Designing a minibinder against a Eubacteriales NUDIX hydrolase

Target, a NUDIX hydrolase from Eubacteriales: MYLAKNKWGYILLDFIKITETEMLENKLYKPITGALILVECNSKYLIGFNRWRNQWEMPAGGIEYGETPRECVERELFEETNQKVANIEFKGIFKIYDENKNIIKYQAMYYACTDELKEFAKNDKIYKIMLWDLQSPIKEFDEVDRKMIKLCLK

Starting binder: MSEFIKELDELFDTFLDKISEIISDFKNYLSRSGGEDIEEMFEEFIKRLAKAFKRFLKRMEKVFEKYEQ

Co-folded model of the target and the binder:
């Protein structure tokens, strides 16, 4: 049974509440291939529009060699939104089935709260950003990301 | 030596995953585009590939330096 799926072949299977130390040290939940961050500002949540996929999604990306998941999410947040935030909190890991590669992989979930956003700068992936109130309907929102946000806030 | 090869494997795997993502994104754009901004998007696609390759080379240098000393 699954929690959500999107049109890119990713199926969200589970949200596993472990500590960041357990994620880094364990051999069970491998590979950890990426990280996402939910940034709250003034009771709204930061999302970006991916110009390649034509959809809204959370700041996120693949872990590069030599990076921890935390370093990855800091880098991706900055690259995709021009934001740097303090006090990033680890929330757990998402278990993902990738239909295209027929593999299980894991994504680290982070959260932060900030009082203000710096000016956005368009980049090679994200065309624009917004603060979403969770209520307004959004056309073309990644359905796995939508579920992840809901699970992160529970 | 075993650790060196292990690190090289991880380096190549993450690089290839990034390249695959960039290519997939461009293919998705092509599948839905009418071609109106294709020159700009092709330039951006090439820039993404170049950025990924530059990062790969920089990390490759660090791996070799680590096992040189």
């Amino acid at each position: 049974m699954y929690l959500a799926k999107n049109k890119w072949g990713y199926i969200l299977l589970d949200f596993i509440k472990i500590t960041e130390t357990e994620m880094l040290e364990n051999k069970l939940y491998k590979p950890i291939t990426g990280a996402l961050i939910l940034v709250e500002c003034n009771s709204k949540y930061l999302i970006g529009f991916n110009r390649w996929r034509n959809q809204w999604e959370m700041p996120a990306g693949g872990i590069e060699y030599g990076e921890t998941p935390r370093e990855c999410v800091e880098r991706e947040l900055f690259e995709e939104t021009n934001q740097k935030v303090a006090n990033i909190e680890f929330k757990g890991i998402f278990k993902i089935y990738d239909e295209n590669k027929n593999i299980i992989k894991y994504q680290a979930m982070y959260y932060a709260c900030t009082d203000e956003l710096k000016e956005f700068a368009k980049n090679d992936k994200i065309y624009k950003i917004m603060l979403w109130d969770l209520q307004s309907p959004i056309k073309e929102f990644d359905e796995v990301d939508r579920k992840m946000i809901k699970l992160c806030l529970k | 030596m075993s650790e060196f090869i292990k690190e090289l494997d991880e380096l190549f795997d993450t690089f290839l995953d990034k390249i695959s993502e960039i290519i997939s994104d461009f293919k998705n754009y092509l599948s839905r585009s009418g071609g109106e901004d294709i020159e700009e998007m092709f330039e951006e696609f090439i820039k993404r590939l170049a950025k990924a390759f530059k990062r790969f080379l920089k990390r490759m240098e660090k791996v070799f330096e680590k096992y040189e000393q």

Every complex described here is a computed model, and every binding outcome is a prediction rather than a measurement.

1. Q: The starting binder is the first working design, and its Glu10 rests against target Tyr65. Is any binding penalty predicted from Glu10 to Val? A: None, and no bonus either, so the replacement is not kept. Valine only grazes Tyr65, while binder Thr14 gains contact with target Glu64. The glutamate seems dispensable.

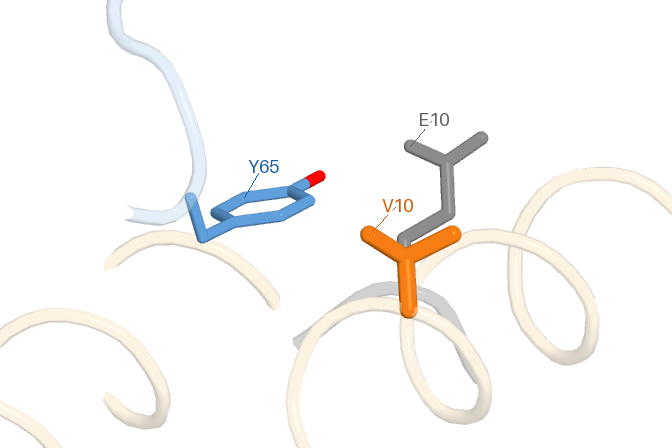
Glu10 to Val beside target Tyr65, with the old side chain gray, the new one orange and the target blue. The close-ups each come from a single predicted structure, whose polar contacts are dashed; the text counts only contacts that most of the models share.

2. Q: Binder Arg48 lies against target Trp52 and Asp124. Is predicted binding impaired by Arg48 to Trp? A: Yes, it is impaired, and arginine stays. Tryptophan touches the same residues, but probably suits the acidic Asp124 less well than a positive side chain does. Binder Arg59 also ends up near the like charge of target Arg75.

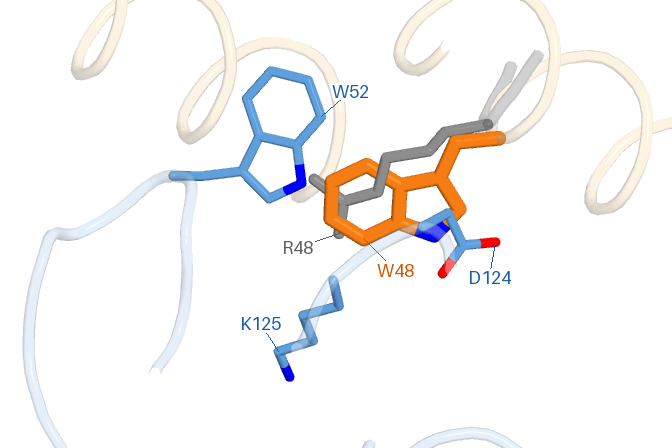
Arg48 to Trp, with target Trp52, Asp124 and Lys125.

3. Q: Binder Asn28 touches target Trp8 and hydrogen-bonds to the backbone of target Trp52. Is Asn28 to His predicted to be affinity-enhancing, affinity-reducing or neutral? A: Neutral, so the working design stands. Histidine keeps the Trp8 contact without the hydrogen bond, suggesting that this bond is not essential.

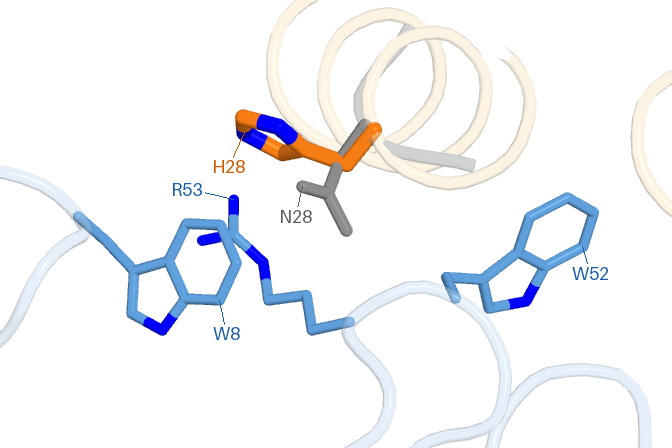
Asn28 to His, with target Trp8, Trp52 and Arg53.

4. Q: Binder Thr14 just brushes target Ile63 and Tyr65. Could you tell me whether Thr14 to Val tends to improve or spoil modelled binding? A: It seems to do neither and is set aside. Valine meets target Glu64, while binder Glu21 loses its salt bridge to target Lys125. The two effects may cancel.

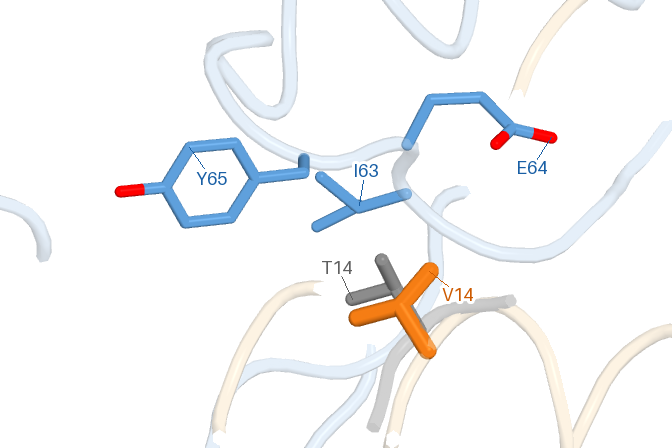
Thr14 to Val, with target Ile63, Glu64 and Tyr65.

5. Q: Binder Leu11 touches target Tyr65, and binder Asp17 pairs with target Lys101. Binder Asp25 meets target Trp52 and Arg53, and binder Arg55 bridges target Glu64 and Glu79. Any predicted penalty from combining Leu11 to Phe, Asp17 to Val, Asp25 to Leu and Arg55 to Lys? A: None, but no gain, and none is kept. Phe11 still touches Tyr65, Val17 has no steady partner, Leu25 adds target Lys125 to its neighbours, and Lys55 pairs only with Glu64. New contacts, including a salt bridge from binder Lys18 to Glu64, may offset the lost charge pairs.

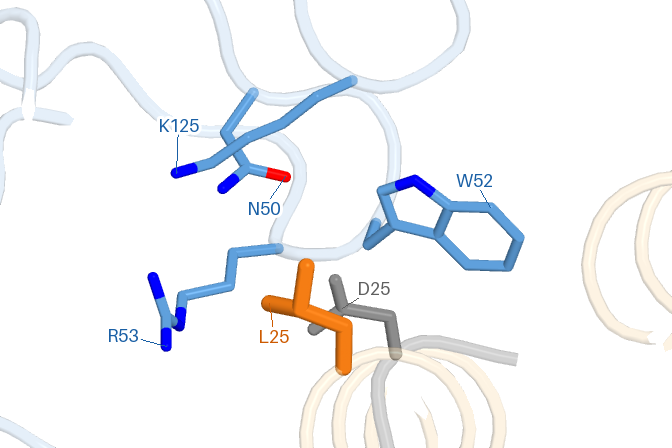
Asp25 to Leu, with target Asn50, Trp52, Arg53 and Lys125.

6. Q: Binder Glu7 hydrogen-bonds to target Tyr65, binder Leu11 touches that ring, and binder Arg55 pairs with target Glu64 and Glu79. Do Glu7 to Ala, Leu11 to Arg and Arg55 to Met impair predicted binding? A: Yes, severely, and the mutant is dropped. Arg11 hydrogen-bonds to Tyr65, but binder Ala7, Arg59 and Val63 no longer lie against it. Met55 scarcely reaches Glu64. Losing the salt bridges is a plausible cause, though no replacement is tested alone.

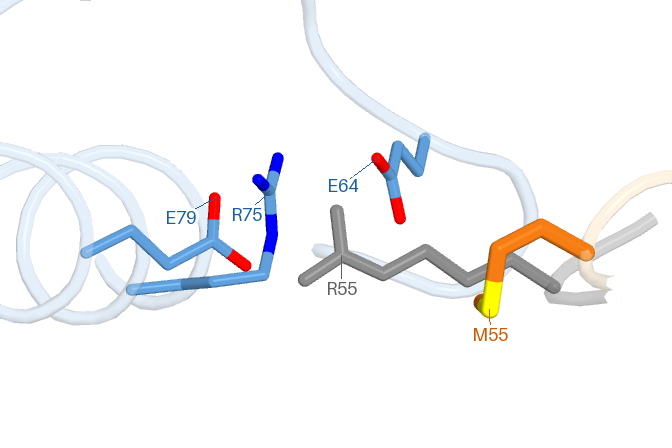
Arg55 to Met, with target Glu64, Arg75 and Glu79.

7. Q: Binder Leu11 and Val63 touch target Tyr65, binder Arg48 meets target Trp52 and Asp124, and binder Arg55 bridges target Glu64 and Glu79. How does a mutant with Leu11 to Lys, Arg48 to Lys, Arg55 to Ile and Val63 to Ile rate for predicted affinity? A: Strongly affinity-reducing, so it is discarded. The model cannot place this binder reliably, leaving no contacts to explain the result.

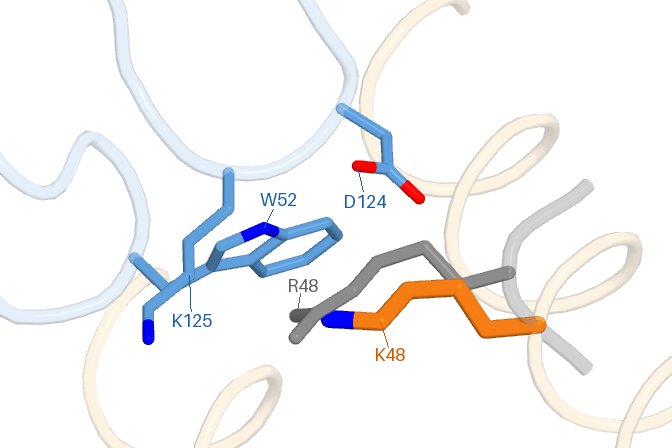
Arg48 to Lys, with target Trp52, Asp124 and Lys125.

8. Q: Binder Thr14 grazes target Ile63 and Tyr65, binder Lys62 has no steady partner, and binder Val63 touches Tyr65. Would Thr14 to Ile, Lys62 to Arg and Val63 to Ile improve or spoil computed binding? A: They improve it, and all three enter the working design. Binder Ile14 lies against target Glu64 and Tyr65, binder Ile63 stays on Tyr65, and Arg62 remains free. Fuller hydrophobic packing around the ring may outweigh the lost salt bridge from binder Glu21 to target Lys125, though the credit cannot be divided.

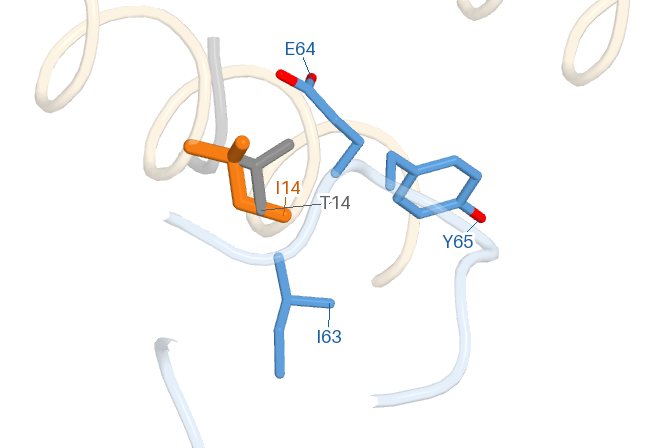
Thr14 to Ile, with target Ile63, Glu64 and Tyr65.

9. Q: Binder Arg32 hydrogen-bonds to the target backbone at Arg51 and Trp52 and touches target Asn54, while binder Asp13 and Lys58 make no lasting contact. Any expected binding penalty from Asp13 to Gly, Arg32 to Phe and Lys58 to Val? A: Neither penalty nor bonus, so nothing is carried forward. Phe32 keeps only Asn54, and Gly13 and Val58 stay unengaged. A new contact between binder Tyr29 and Trp52 may compensate for the hydrogen bonds.

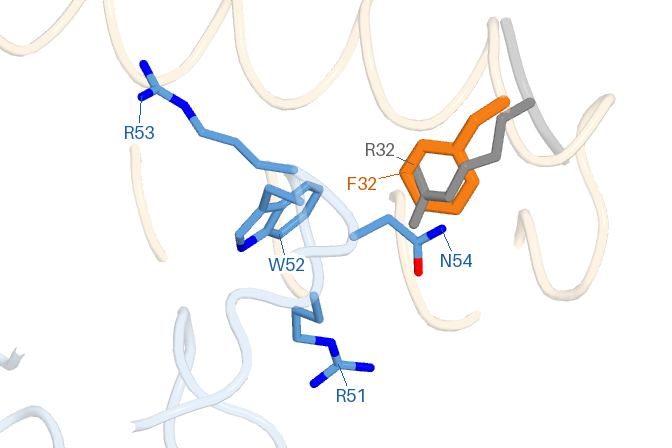
Arg32 to Phe, with target Arg51, Trp52, Arg53 and Asn54.

10. Q: Binder Asn28 still touches target Trp8 and bonds to the target backbone at Trp52. Does Asn28 to His impair predicted binding in the current working design? A: No, it is preserved, and without a gain asparagine stays. Histidine rests on target Trp8 and Arg53, apparently an even trade for the hydrogen bond.

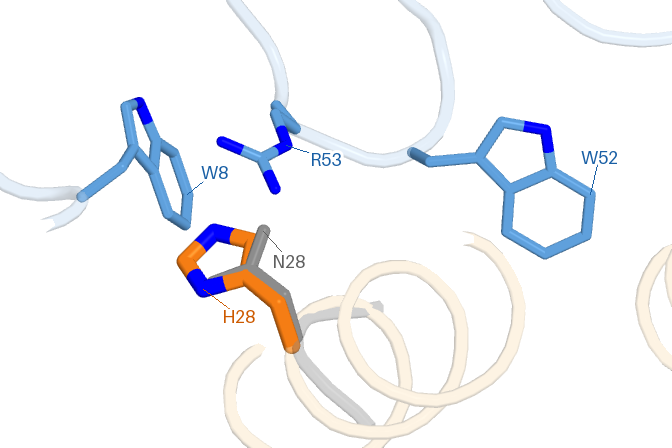
Asn28 to His, with target Trp8, Trp52 and Arg53.

11. Q: Target Trp52 is lightly touched by binder Tyr29 and more fully by binder Phe45, while binder Arg32 bonds to the target backbone there. Is Tyr29 to Phe with Arg32 to Met and Phe45 to Ile predicted to enhance affinity, reduce it or be neutral? A: To reduce it, so the working design holds. Phe29 and Ile45 both contact Trp52, but Met32 keeps only target Asn54. Binder Phe26 leaves Trp52, and binder Glu40 loses its salt bridge to target Arg51. Together these losses probably loosen the hold on this loop.

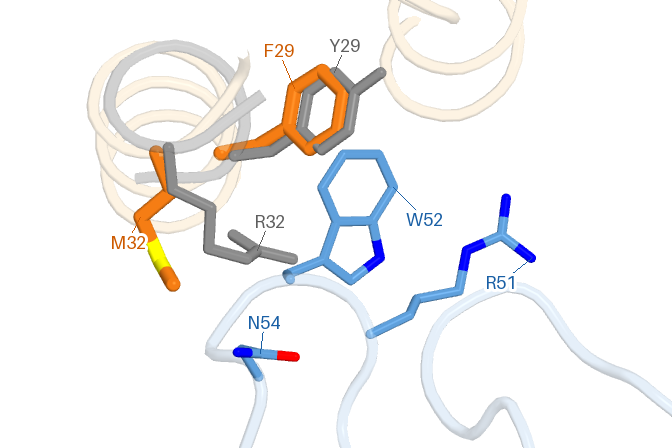
Arg32 to Met and Tyr29 to Phe, with target Arg51, Trp52 and Asn54.

12. Q: Binder Arg59 forms a salt bridge with target Glu64, touches target Tyr65 and hydrogen-bonds to its backbone. Does Arg59 to Ala tend to improve or spoil modelled binding? A: It tends to improve it, and Ala59 joins the working design. Alanine keeps only the packing against Tyr65, and binder Lys51 loses its salt bridge to target Glu79. The contacts do not explain the gain, though a small, helix-favoring residue may fit more easily here.

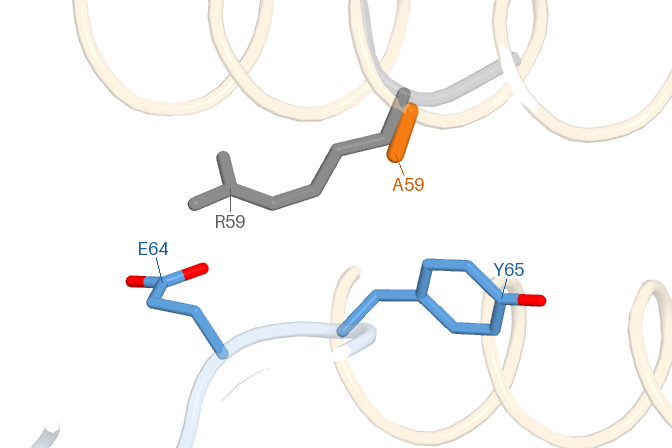
Arg59 to Ala, with target Glu64 and Tyr65.

13. Q: Binder Asp25 and Phe26 touch target Trp52, with Asp25 also pairing with target Arg53. Binder Arg55 bridges target Glu64 and Glu79, and binder Ala59 meets target Tyr65. Any predicted penalty from Asp25 to Val, Phe26 to Trp, Arg55 to Tyr and Ala59 to Ile? A: Yes, a large one, and all are dropped. Val25 and Tyr55 touch Trp52 and Glu64 respectively but cannot form salt bridges. Trp26 hardly reaches Trp52, while Ile59 stays on Tyr65. Lost charge pairing is a likely contributor, although added bulk could also matter.

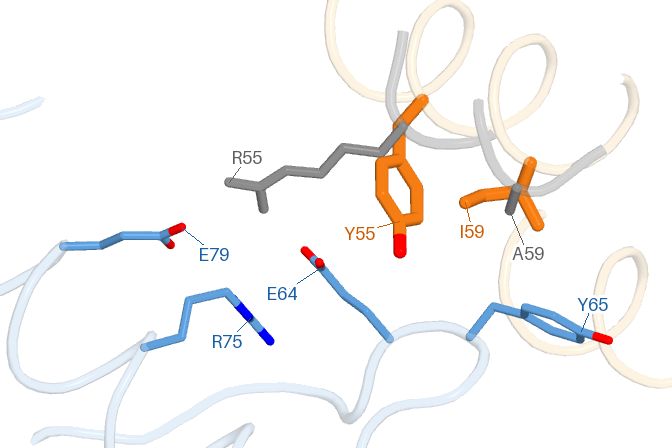
Arg55 to Tyr and Ala59 to Ile, with target Glu64, Tyr65, Arg75 and Glu79.

14. Q: Binder Asn28 contacts target Trp8 and Trp52, binder Glu44 and Phe45 lie against Trp52, and binder Lys47 has no stable partner. Is predicted binding impaired by Asn28 to His, Glu44 to Ala, Phe45 to Tyr and Lys47 to Arg? A: Not at all; it is enhanced, and this mutant becomes the working design. His28 keeps Trp8, and Ala44 and Tyr45 keep Trp52. Ala44 also reaches target Asp124, which gains a salt bridge from Arg47 as binder Lys51 switches from it to target Glu79. Removing an acid and placing arginine beside Asp124 plausibly helps, though neither change is isolated.

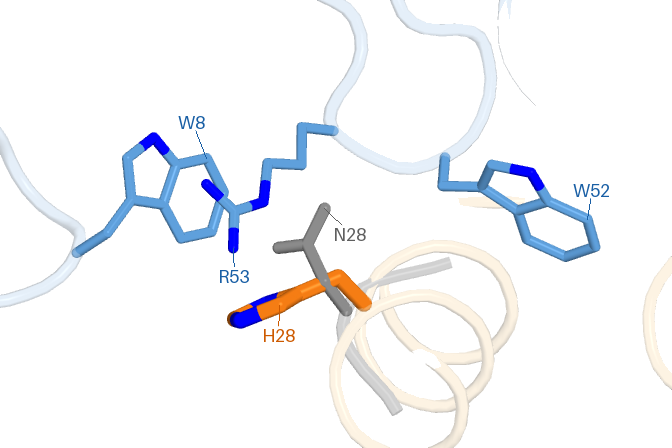
Asn28 to His, with target Trp8, Trp52 and Arg53.

15. Q: Binder Asp25 touches target Trp52 and pairs with target Arg53. How would you classify Asp25 to Trp for predicted affinity? A: Neutral, so aspartate remains. Tryptophan spreads across target Trp52, Arg53 and Lys125, while binder Tyr29 loses Trp52. Broader packing may make up for the salt bridge.

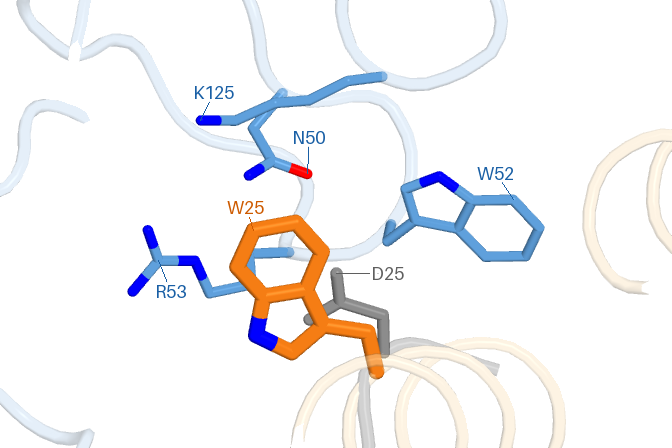
Asp25 to Trp, with target Asn50, Trp52, Arg53 and Lys125.

16. Q: Binder Ile14 sits against target Glu64 and Tyr65. Can you say whether Ile14 to Phe is expected to improve or spoil binding? A: It is expected to spoil it, and isoleucine stays. Phenylalanine adds contact with target Ile63, but binder Glu7 and Ala59 lose their packing against Tyr65. The larger ring probably disturbs its neighbours' fit.

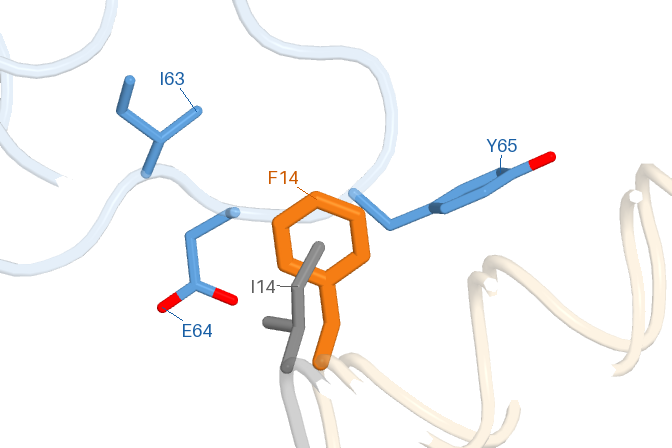
Ile14 to Phe, with target Ile63, Glu64 and Tyr65.

17. Q: With binder Asp25 resting on target Trp52 and paired with target Arg53, is there any computed binding penalty from Asp25 to Pro? A: Yes, a penalty, so it is rejected. Proline keeps Trp52 but loses Arg53, and binder Tyr29 leaves Trp52, although binder Lys18 gains a salt bridge to target Glu64. Lacking a backbone amide hydrogen, proline probably also distorts the first helix.

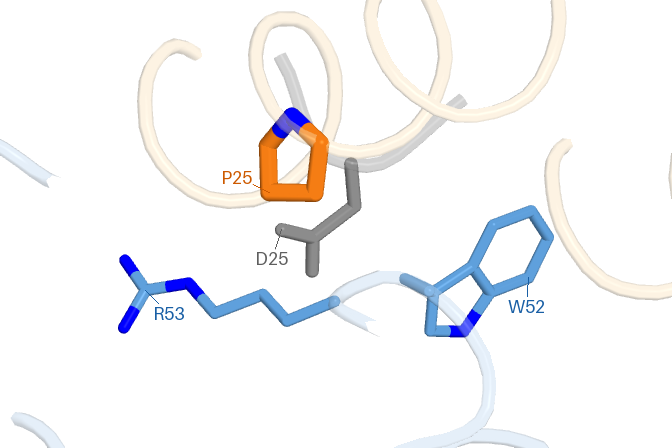
Asp25 to Pro, with target Trp52 and Arg53.

18. Q: Binder Met41 lies against target Arg51 and Trp52. Is modelled binding impaired by Met41 to Ser? A: No, it is preserved, and the working design is unchanged. Serine hydrogen-bonds to Arg51, and binder Glu40 to target Tyr127. These bonds may balance the Trp52 packing lost at binder positions 41 and 45.

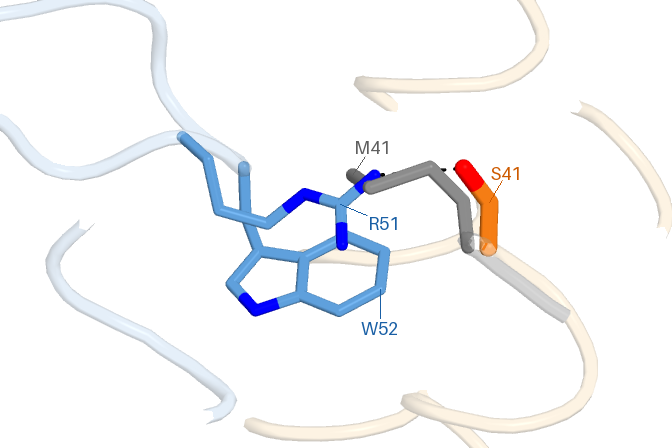
Met41 to Ser, with target Arg51 and Trp52.

19. Q: Binder Ile14 touches target Glu64 and Tyr65, binder Asp25 meets target Trp52 and Arg53, and Asp37 in the binder's loop has no regular contact. Are Ile14 to Val, Asp25 to Glu and Asp37 to Leu together enhancing, reducing or neutral for predicted affinity? A: Neutral, and they are not adopted. Val14 keeps only Glu64, Glu25 preserves the Arg53 salt bridge, and Leu37 stays unengaged. Added packing, of Glu25 with Arg53 and binder Arg48 with target Lys125, may offset the lost Tyr65 contact.

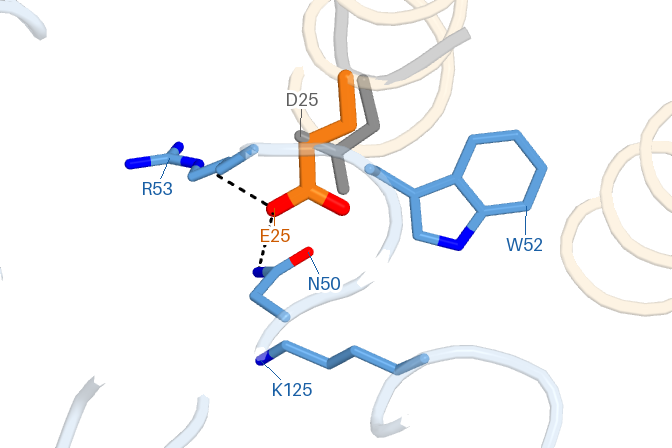
Asp25 to Glu, with target Asn50, Trp52, Arg53 and Lys125.

The best design overall is mutant 14, which has a confidently modelled interface and is predicted to bind far better than the start. It carries Thr14 to Ile, Asn28 to His, Glu44 to Ala, Phe45 to Tyr, Lys47 to Arg, Arg59 to Ala, Lys62 to Arg and Val63 to Ile.

Final binder: MSEFIKELDELFDIFLDKISEIISDFKHYLSRSGGEDIEEMFEAYIRRLAKAFKRFLKAMERIFEKYEQ

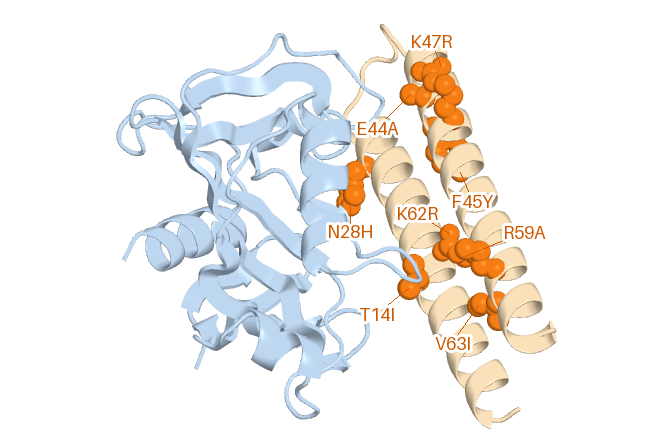
The final complex, with the target pale blue, the binder pale orange and side chains that differ from the start as orange spheres.

What does this target want from a binder? The predictions favor two helices that pack around target Tyr65 and Trp52, with positive side chains facing the nearby acids. Around Tyr65, they favor aliphatic binder residues: Leu11, Ile14, Ile63 and a small Ala59, the only replacement that helps when made alone. Around Trp52, they favor packing from binder Phe26, Tyr29, Ala44, Tyr45 and Arg48. Binder Arg47 and Arg48 suit target Asp124, while binder Lys51 and Arg55 suit the acidic patch formed by target Glu79 and Glu64.

Binder positions 10, 28 and 41 tolerate the replacements tried, and position 25 accepts varied side chains that still reach target Arg53. The predictions argue against phenylalanine at 14, proline at 25 and tryptophan at 48. They also favor keeping a positive charge at 55, since every mutant without one fares far worse, although each carries other replacements too.